# Mutating an antibody Fv against ribosomal protein L29

The only tryptophan in the target, 50S ribosomal protein L29 from Caudoviricetes, lay on a helix beside a second helix rich in lysine and arginine. The starting antibody Fv reached across both. Nothing here was measured experimentally; structures and binding effects alike were computational predictions.

Target sequence: MTAKKKPITDPALASWDALNAAVMQMDEKQAQALLKKELAGRKRTMFVKRIHSRINKLRADRERAELEEQIK

Starting Fv: VH: EVQLEESGPELVRPGTSVKISCKASGYTFSNYFLGWVKQRPGHGFEWIGDILSKYGLITNNEKFRGKAILTADTSSSTAYMQLSSLTSEDSAVYFCARLGNDVYAFAYWGQGTSVTVSS VL: DIVLTQAAFSNPVTLGASASISCRSSKSLLTSNGIIFLYWYLQKPGQSPQLLIYQNSNRYSGAPDRFSGSGSGTDFTLRISRVEAEDVGVYYCAQYLQEPITFGGGTKLEIK

Backbone model:
């Protein structure tokens, strides 16, 4: 191969266990950045799905909080 | 709120194809994995695959490679599954299901589409 | 593939009694961080599956508090305290540890 993809290194992507521990401590922006790293790297389906599921939770929580504030 | 409405029952002949649909409402369709699960008496549930249309990601169970083709139309919030080269083993109820937030499992399910392949 | 094994029928129970439904996995579903990727679904007659328990022991939204999950890395139990008539159906365990995602064969809850 004449071109190599640069490895994307992040301790949270080192293993399934590391990922599951890390995503529970991330905010929405951190989780989105982590998803970009995985998509730019190995694109492992289970990792993508796990990170994306966390992003969806965080977005839903933020949007609900915004709506609840508007109703007050 | 989240609702998945599947197309109606199908009675089809062996060797043909069928395309069933799953129309989603109550959420932003492109932001969630939507999958398909087959249920036959005596065989339980079998995961077929899923799609995340925002990124064009499709995950297939290898058992169904070549049998099932998953697509989506984001503008209509509709997922499709095409089954090809139908045999009696394809007679089943097919569910679409959406991955839940953070629970990492199918949490919202359609009503099921019955497909009957008869000679 | 990870195989999940369930008996086809539970021991029949009287309304108001407790029931237990077992699931055995061919591979440990426990990660080193303590997360267990084992799930429980109920399919009532003529209905779609509904998620009851996620990650072994967490009740999903809408699941009554009389449902509880427990287990080790390969042997899991769904307990139903004070069984009600509406609990009739088939209970499936499922694993989301690895693809392909797989389900148990289902256990039918029977009431005397």
């Amino acid at each position: 191969m004449t071109a190599k993809k640069k490895p994307i290194t992040d301790p949270a992507l080192a293993s399934w266990d590391a990922l599951n521990a890390a995503v529970m401590q991330m905010d929405e922006k951190q989780a989105q950045a982590l998803l970009k790293k995985e998509l730019a790297g190995r694109k492992r389906t289970m990792f993508v799905k796990r990170i994306h599921s966390r992003i969806n939770k965080l977005r839903a929580d933020r949007e609900r909080a915004e709506l609840e504030e508007q109703i007050k | 709120e989240v609702q998945l409405e599947e197309s109606g029952p199908e009675l089809v002949r062996p060797g043909t194809s069928v395309k069933i649909s799953c129309k989603a409402s109550g959420y932003t369709f492109s932001n969630y994995f939507l999958g398909w699960v087959k249920q036959r008496p005596g065989h339980g549930f079998e995961w077929i695959g899923d799609i995340l249309s925002k990124y064009g990601l499709i995950t297939n169970n290898e058992k169904f490679r070549g049998k099932a083709i998953l697509t989506a139309d984001t503008s209509s919030s509709t997922a499709y599954m095409q089954l090809s080269s139908l045999t009696s083993e394809d007679s089943a109820v097919y569910f679409c299901a959406r991955l839940g937030n953070d629970v990492y499992a199918f949490a919202y399910w359609g009503q099921g589409t019955s497909v009957t392949v008869s000679s | 593939d990870i195989v999940l094994t369930q008996a086809a029928f539970s021991n029949p129970v009287t309304l108001g009694a407790s029931a237990s439904i077992s699931c055995r996995s061919s591979k440990s579903l426990l990660t080193s961080n303590g997360i267990i990727f084992l799930y429980w679904y109920l399919q009532k007659p003529g209905q779609s599956p509904q998620l009851l328990i996620y990650q072994n022991s967490n009740r999903y939204s809408g699941a009554p508090d009389r449902f509880s999950g427990s287990g080790s890395g390969t042997d899991f139990t769904l307990r139903i305290s004070r069984v009600e008539a509406e609990d009739v159906g088939v209970y499936y365990c499922a694993q989301y540890l690895q693809e392909p995602i797989t389900f148990g064969g289902g256990t039918k809850l029977e009431i005397k």

Residues are numbered sequentially along each chain. Those marked VH or VL belong to the antibody, and all others to the target. Each step began from the template, the best design up to that point.

1. Valines were put in place of VL Asn33, which had hydrogen-bonded to the target's Asp17 backbone, and VL Phe37, which had rested against Trp16. Predicted binding weakened relative to the template, which was kept. The variant could not be placed reliably on the target. Losing a polar anchor and an aromatic surface might explain this, but their effects could not be separated.

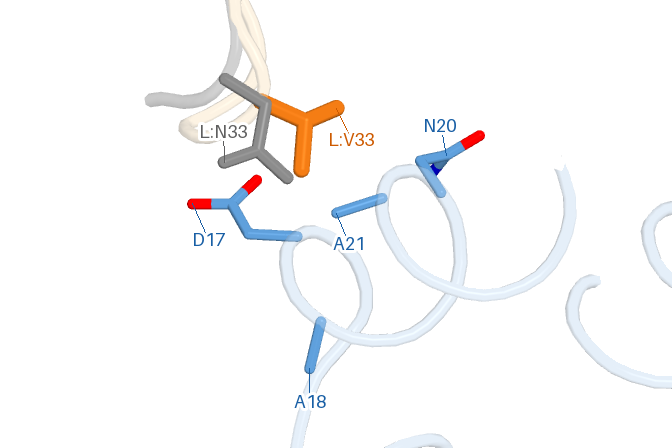
Valine (orange) in place of VL Asn33 (gray), overlaid on the template's pose, with target Asp17, Asn20 and Ala21 (blue). Here and below, any dashes link polar atoms that lie close in one sampled model; the text counts only contacts that most of the models share.

2. Aspartate was put in place of VH Leu99, which had made no lasting target contact. The mutation was expected to leave affinity intact and was not retained. The aspartate grazed His52. Elsewhere, VH Tyr104 gained a hydrogen bond to Lys49 while VH Asp102 lost its salt bridge to Arg50, so gains and losses may have cancelled.

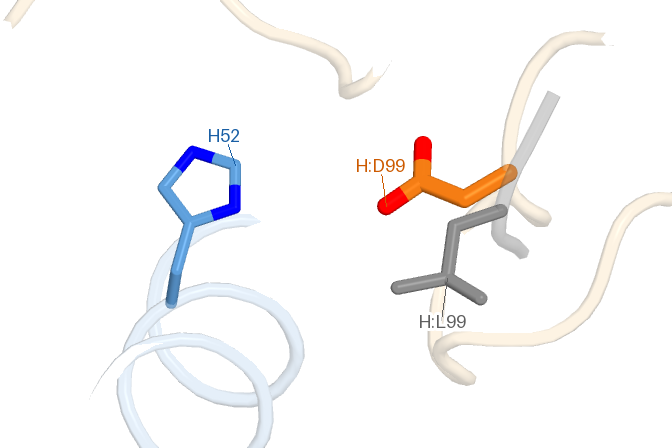
Aspartate in place of VH Leu99, with target His52.

3. Aspartate in place of the noncontacting VH Leu99 was paired with methionine in place of VH Tyr104, whose ring had touched Trp16, Met46, Lys49 and Arg50. Versus the template, the pair was predicted to bind better, and both mutations were carried forward. Methionine kept all those neighbors except Met46, while the aspartate made no steady contact. Step 2 pointed toward methionine, whose flexible chain may have fitted better between the tryptophan and the basic side chains, although it was never tried alone.

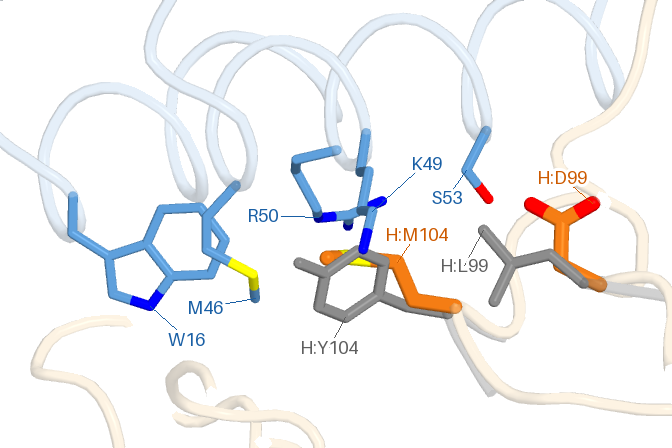
Methionine in place of VH Tyr104 and aspartate in place of VH Leu99, with target Trp16, Met46, Lys49 and Arg50.

4. Isoleucine was put in place of VH Leu57, which had lain against Val48. The predicted effect on binding was essentially null, and the template stood. Isoleucine only brushed Leu39 and Val48, suggesting that a close fit here mattered little.

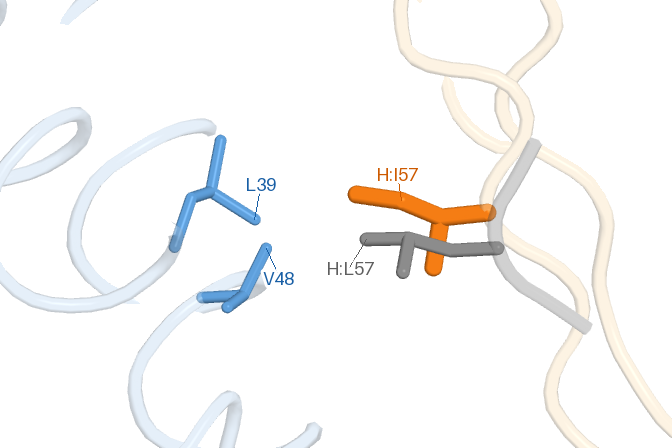
Isoleucine in place of VH Leu57, with target Leu39 and Val48.

5. Phenylalanine was put in place of VH Leu52, a neighbor of His52, and glutamate in place of VH Asp102, which had formed salt bridges with Arg50 and Arg54 and hydrogen bonds with Ser53. Computed affinity worsened, and neither mutation was kept. Phenylalanine added contact with Val48. Glutamate still paired with Arg54 but lost the Arg50 bridge and the backbone-to-backbone bond with Ser53. Its extra methylene may have displaced the loop, though this step did not isolate it.

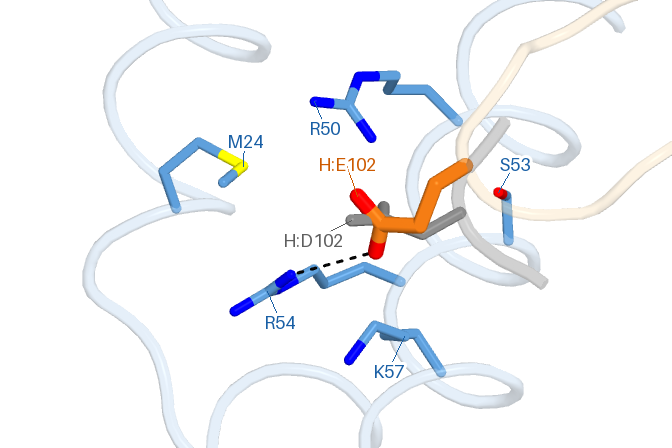
Glutamate in place of VH Asp102, with target Arg50, Ser53, Arg54 and Lys57.

6. Tryptophan was put in place of VH Tyr55, which had leaned on Leu35 and Leu39. For binding, the mutation was predicted to be detrimental, and it was dropped. The indole merely skimmed those leucines, so the larger ring probably could not settle where tyrosine had.

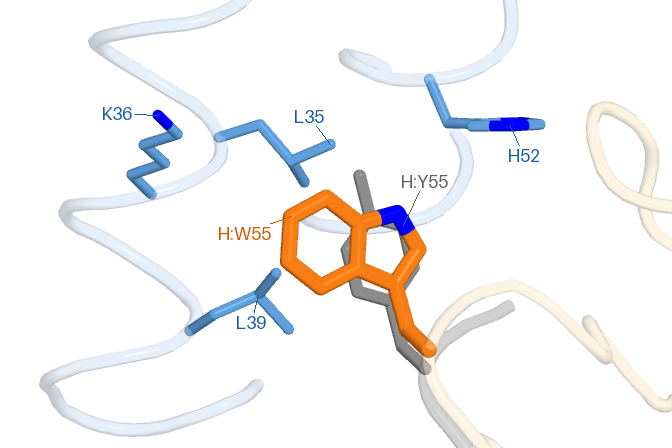
Tryptophan in place of VH Tyr55, with target Leu35, Leu39 and His52.

7. Leucine was put in place of VH Met104, which had touched Trp16, Lys49 and Arg50. Modelled binding was about unchanged relative to the template, so methionine stayed. Leucine met the same residues, suggesting that either medium-sized, nonaromatic side chain could fill this space.

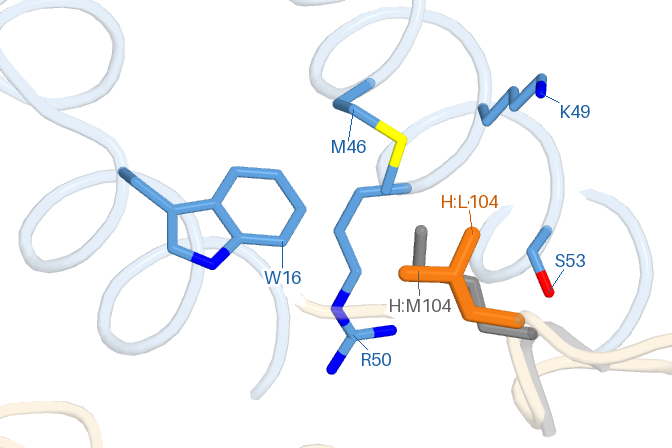
Leucine in place of VH Met104, with target Trp16, Lys49 and Arg50.

8. Leucine was put in place of VH Thr59, which had contacted Thr45. The mutation was expected to leave affinity much as it was, and it was not adopted. Leucine also reached Lys49, but VH Asn101 lost contact with Asn56 and Lys57, perhaps offsetting the added packing.

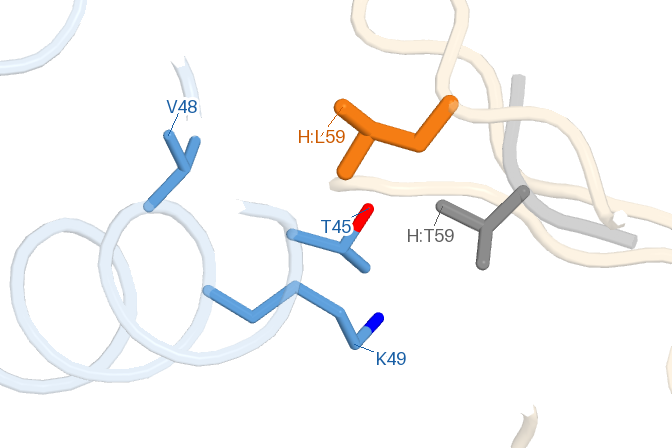
Leucine in place of VH Thr59, with target Thr45, Val48 and Lys49.

9. Phenylalanine alone was put in place of VH Leu52, beside His52. The variant was predicted to bind about as well as the template, which remained. The ring touched Val48 and His52, while VH Phe33 lost its His52 contact, apparently an even exchange. This implicated the glutamate in the setback of step 5.

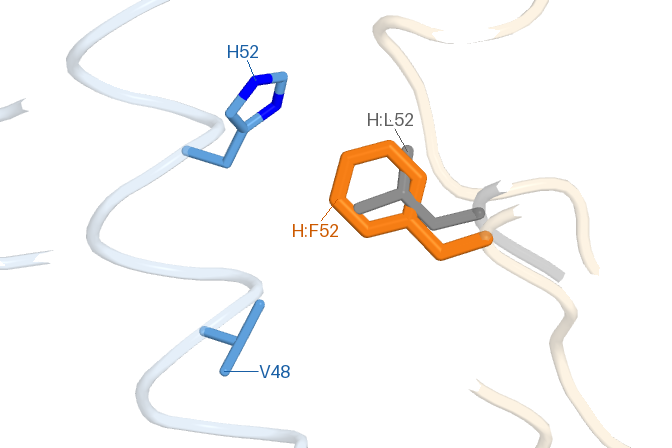
Phenylalanine in place of VH Leu52, with target Val48 and His52.

10. Phenylalanine was put in place of VL Leu97, which had sat against Trp16. The computed effect on binding was favorable, and the variant became the template. Phenylalanine also contacted Trp16, and VH Met104 now reached Met46. A flat aromatic ring probably complemented the indole better than a branched aliphatic chain had.

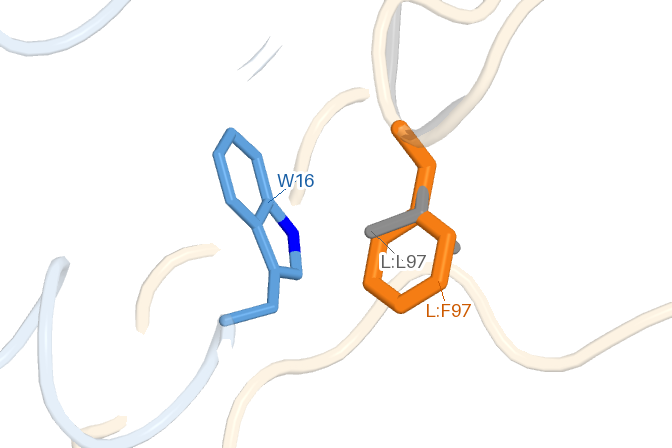
Phenylalanine in place of VL Leu97, with target Trp16.

11. Aspartate was put in place of VH Asn31, which had touched Arg59 and hydrogen-bonded through its backbone to His52 and Asn56. Predicted affinity was maintained, and asparagine was kept. Aspartate preserved these contacts and added a salt bridge to Arg59, whose attraction may only have repaid the cost of stripping water from the charges.

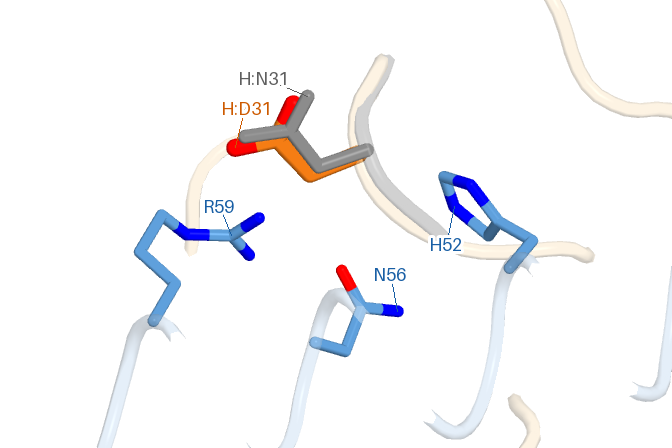
Aspartate in place of VH Asn31, with target His52, Asn56 and Arg59.

12. Glycine in place of the same VH Asn31 was combined with tyrosine in place of VL Phe37, which had contacted Trp16, Asn20 and Arg50. For binding, the pair was predicted to be neutral, and neither was retained. Glycine lost Arg59 but kept the backbone hydrogen bonds, which needed no side chain. Tyrosine hydrogen-bonded to Asn20 and Arg50, while VL Ser32 lost a bond to Asp17, possibly balancing that gain.

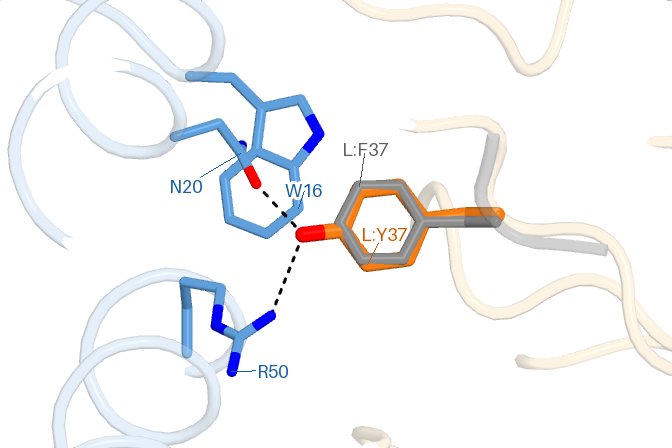
Tyrosine in place of VL Phe37, with target Trp16, Asn20 and Arg50.

13. Lysine was put in place of VH Gly100, which had lightly touched Ser53. Computed binding was essentially unchanged, and the template stood. Lysine made the same faint contact, so its charge probably stayed clear of the basic helix.

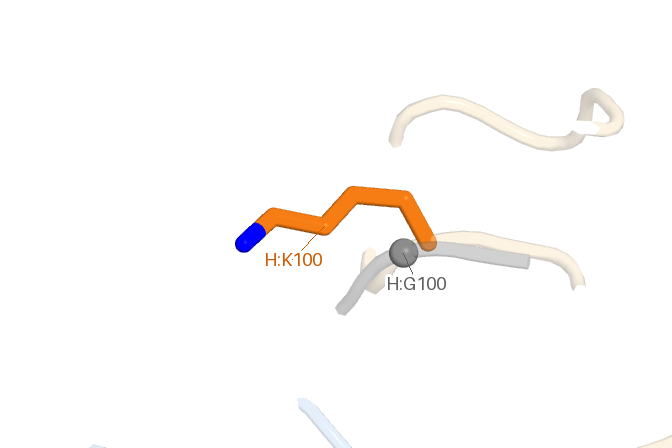
Lysine in place of VH Gly100, with no target residue near enough to draw.

14. Asparagine was put in place of VH Phe33, which had pressed against Val48, Lys49 and His52. The mutation was expected to raise affinity and was carried forward. Asparagine touched only Lys49, but VH Tyr55 now lay against His52 and hydrogen-bonded to it, and VH Leu57 reached Thr45. Removing the bulky ring may have let these neighbors settle more closely, outweighing some packing lost elsewhere.

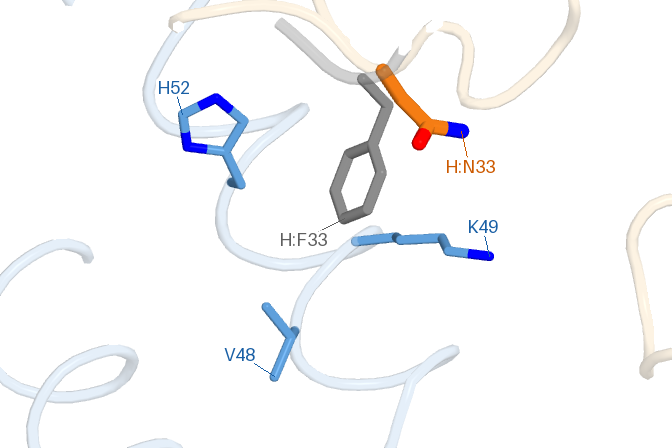
Asparagine in place of VH Phe33, with target Val48, Lys49 and His52.

15. Glycine was put in place of VL Ile35, which had touched Asn20, and tyrosine in place of VL Phe37, which had touched Trp16 and Asn20. Versus the template, the variant was predicted to bind worse, and it was discarded. Tyrosine again hydrogen-bonded to Asn20 and Arg50, whereas glycine made no lasting contact. Because tyrosine had been tolerated in step 12, losing the isoleucine was the likelier cause, although neither mutation was tried alone.

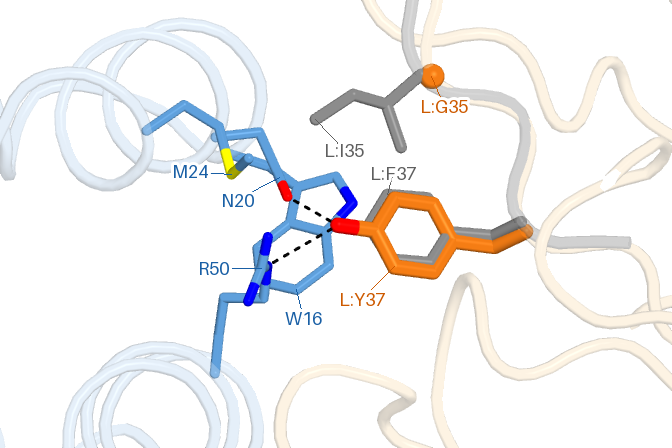
Tyrosine in place of VL Phe37 and glycine in place of VL Ile35, with target Trp16, Asn20, Met24 and Arg50.

The best design came from step 14 and carried VH Asn33, VH Asp99, VH Met104 and VL Phe97. It was predicted to bind far better than the starting Fv, with moderate confidence in the modelled interface.

Final Fv: VH: EVQLEESGPELVRPGTSVKISCKASGYTFSNYNLGWVKQRPGHGFEWIGDILSKYGLITNNEKFRGKAILTADTSSSTAYMQLSSLTSEDSAVYFCARDGNDVMAFAYWGQGTSVTVSS VL: DIVLTQAAFSNPVTLGASASISCRSSKSLLTSNGIIFLYWYLQKPGQSPQLLIYQNSNRYSGAPDRFSGSGSGTDFTLRISRVEAEDVGVYYCAQYFQEPITFGGGTKLEIK

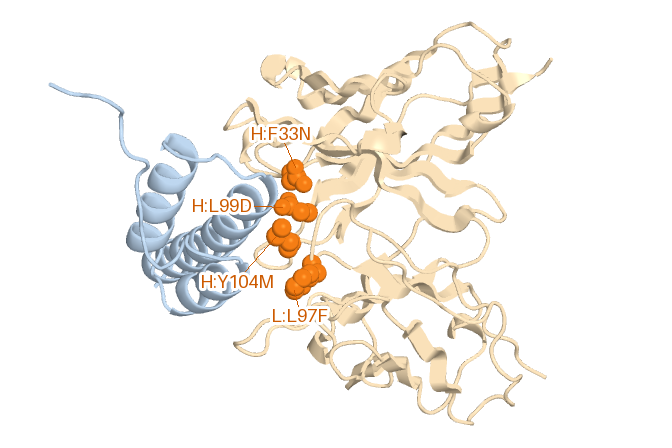
The final complex, with the target pale blue, the Fv pale orange and the mutated side chains as orange spheres.

Around the target's Trp16 and Asn20, the predictions favored aromatic rings at VL 97 and probably VL 37, with isoleucine retained at VL 35. Along the basic helix, they favored methionine or leucine at VH 104, at least alongside VH Asp99, and asparagine over phenylalanine at VH 33. Acidic side chains met the target's charges: VH Asp102 paired with Arg50 and Arg54, while VH Asp50 and VL Glu99, neither ever varied, paired with Lys49. Tyrosine suited VH 55, against Leu35, Leu39 and His52.

The predictions argued against tryptophan at VH 55, valines at VL 33 and VL 37 together, and probably glutamate at VH 102 and glycine at VL 35. Added contacts at VH 31, VH 52 and VH 59 brought no clear gain, so the modelled target appeared to reward side chains that fitted the available space more than those that simply touched more residues.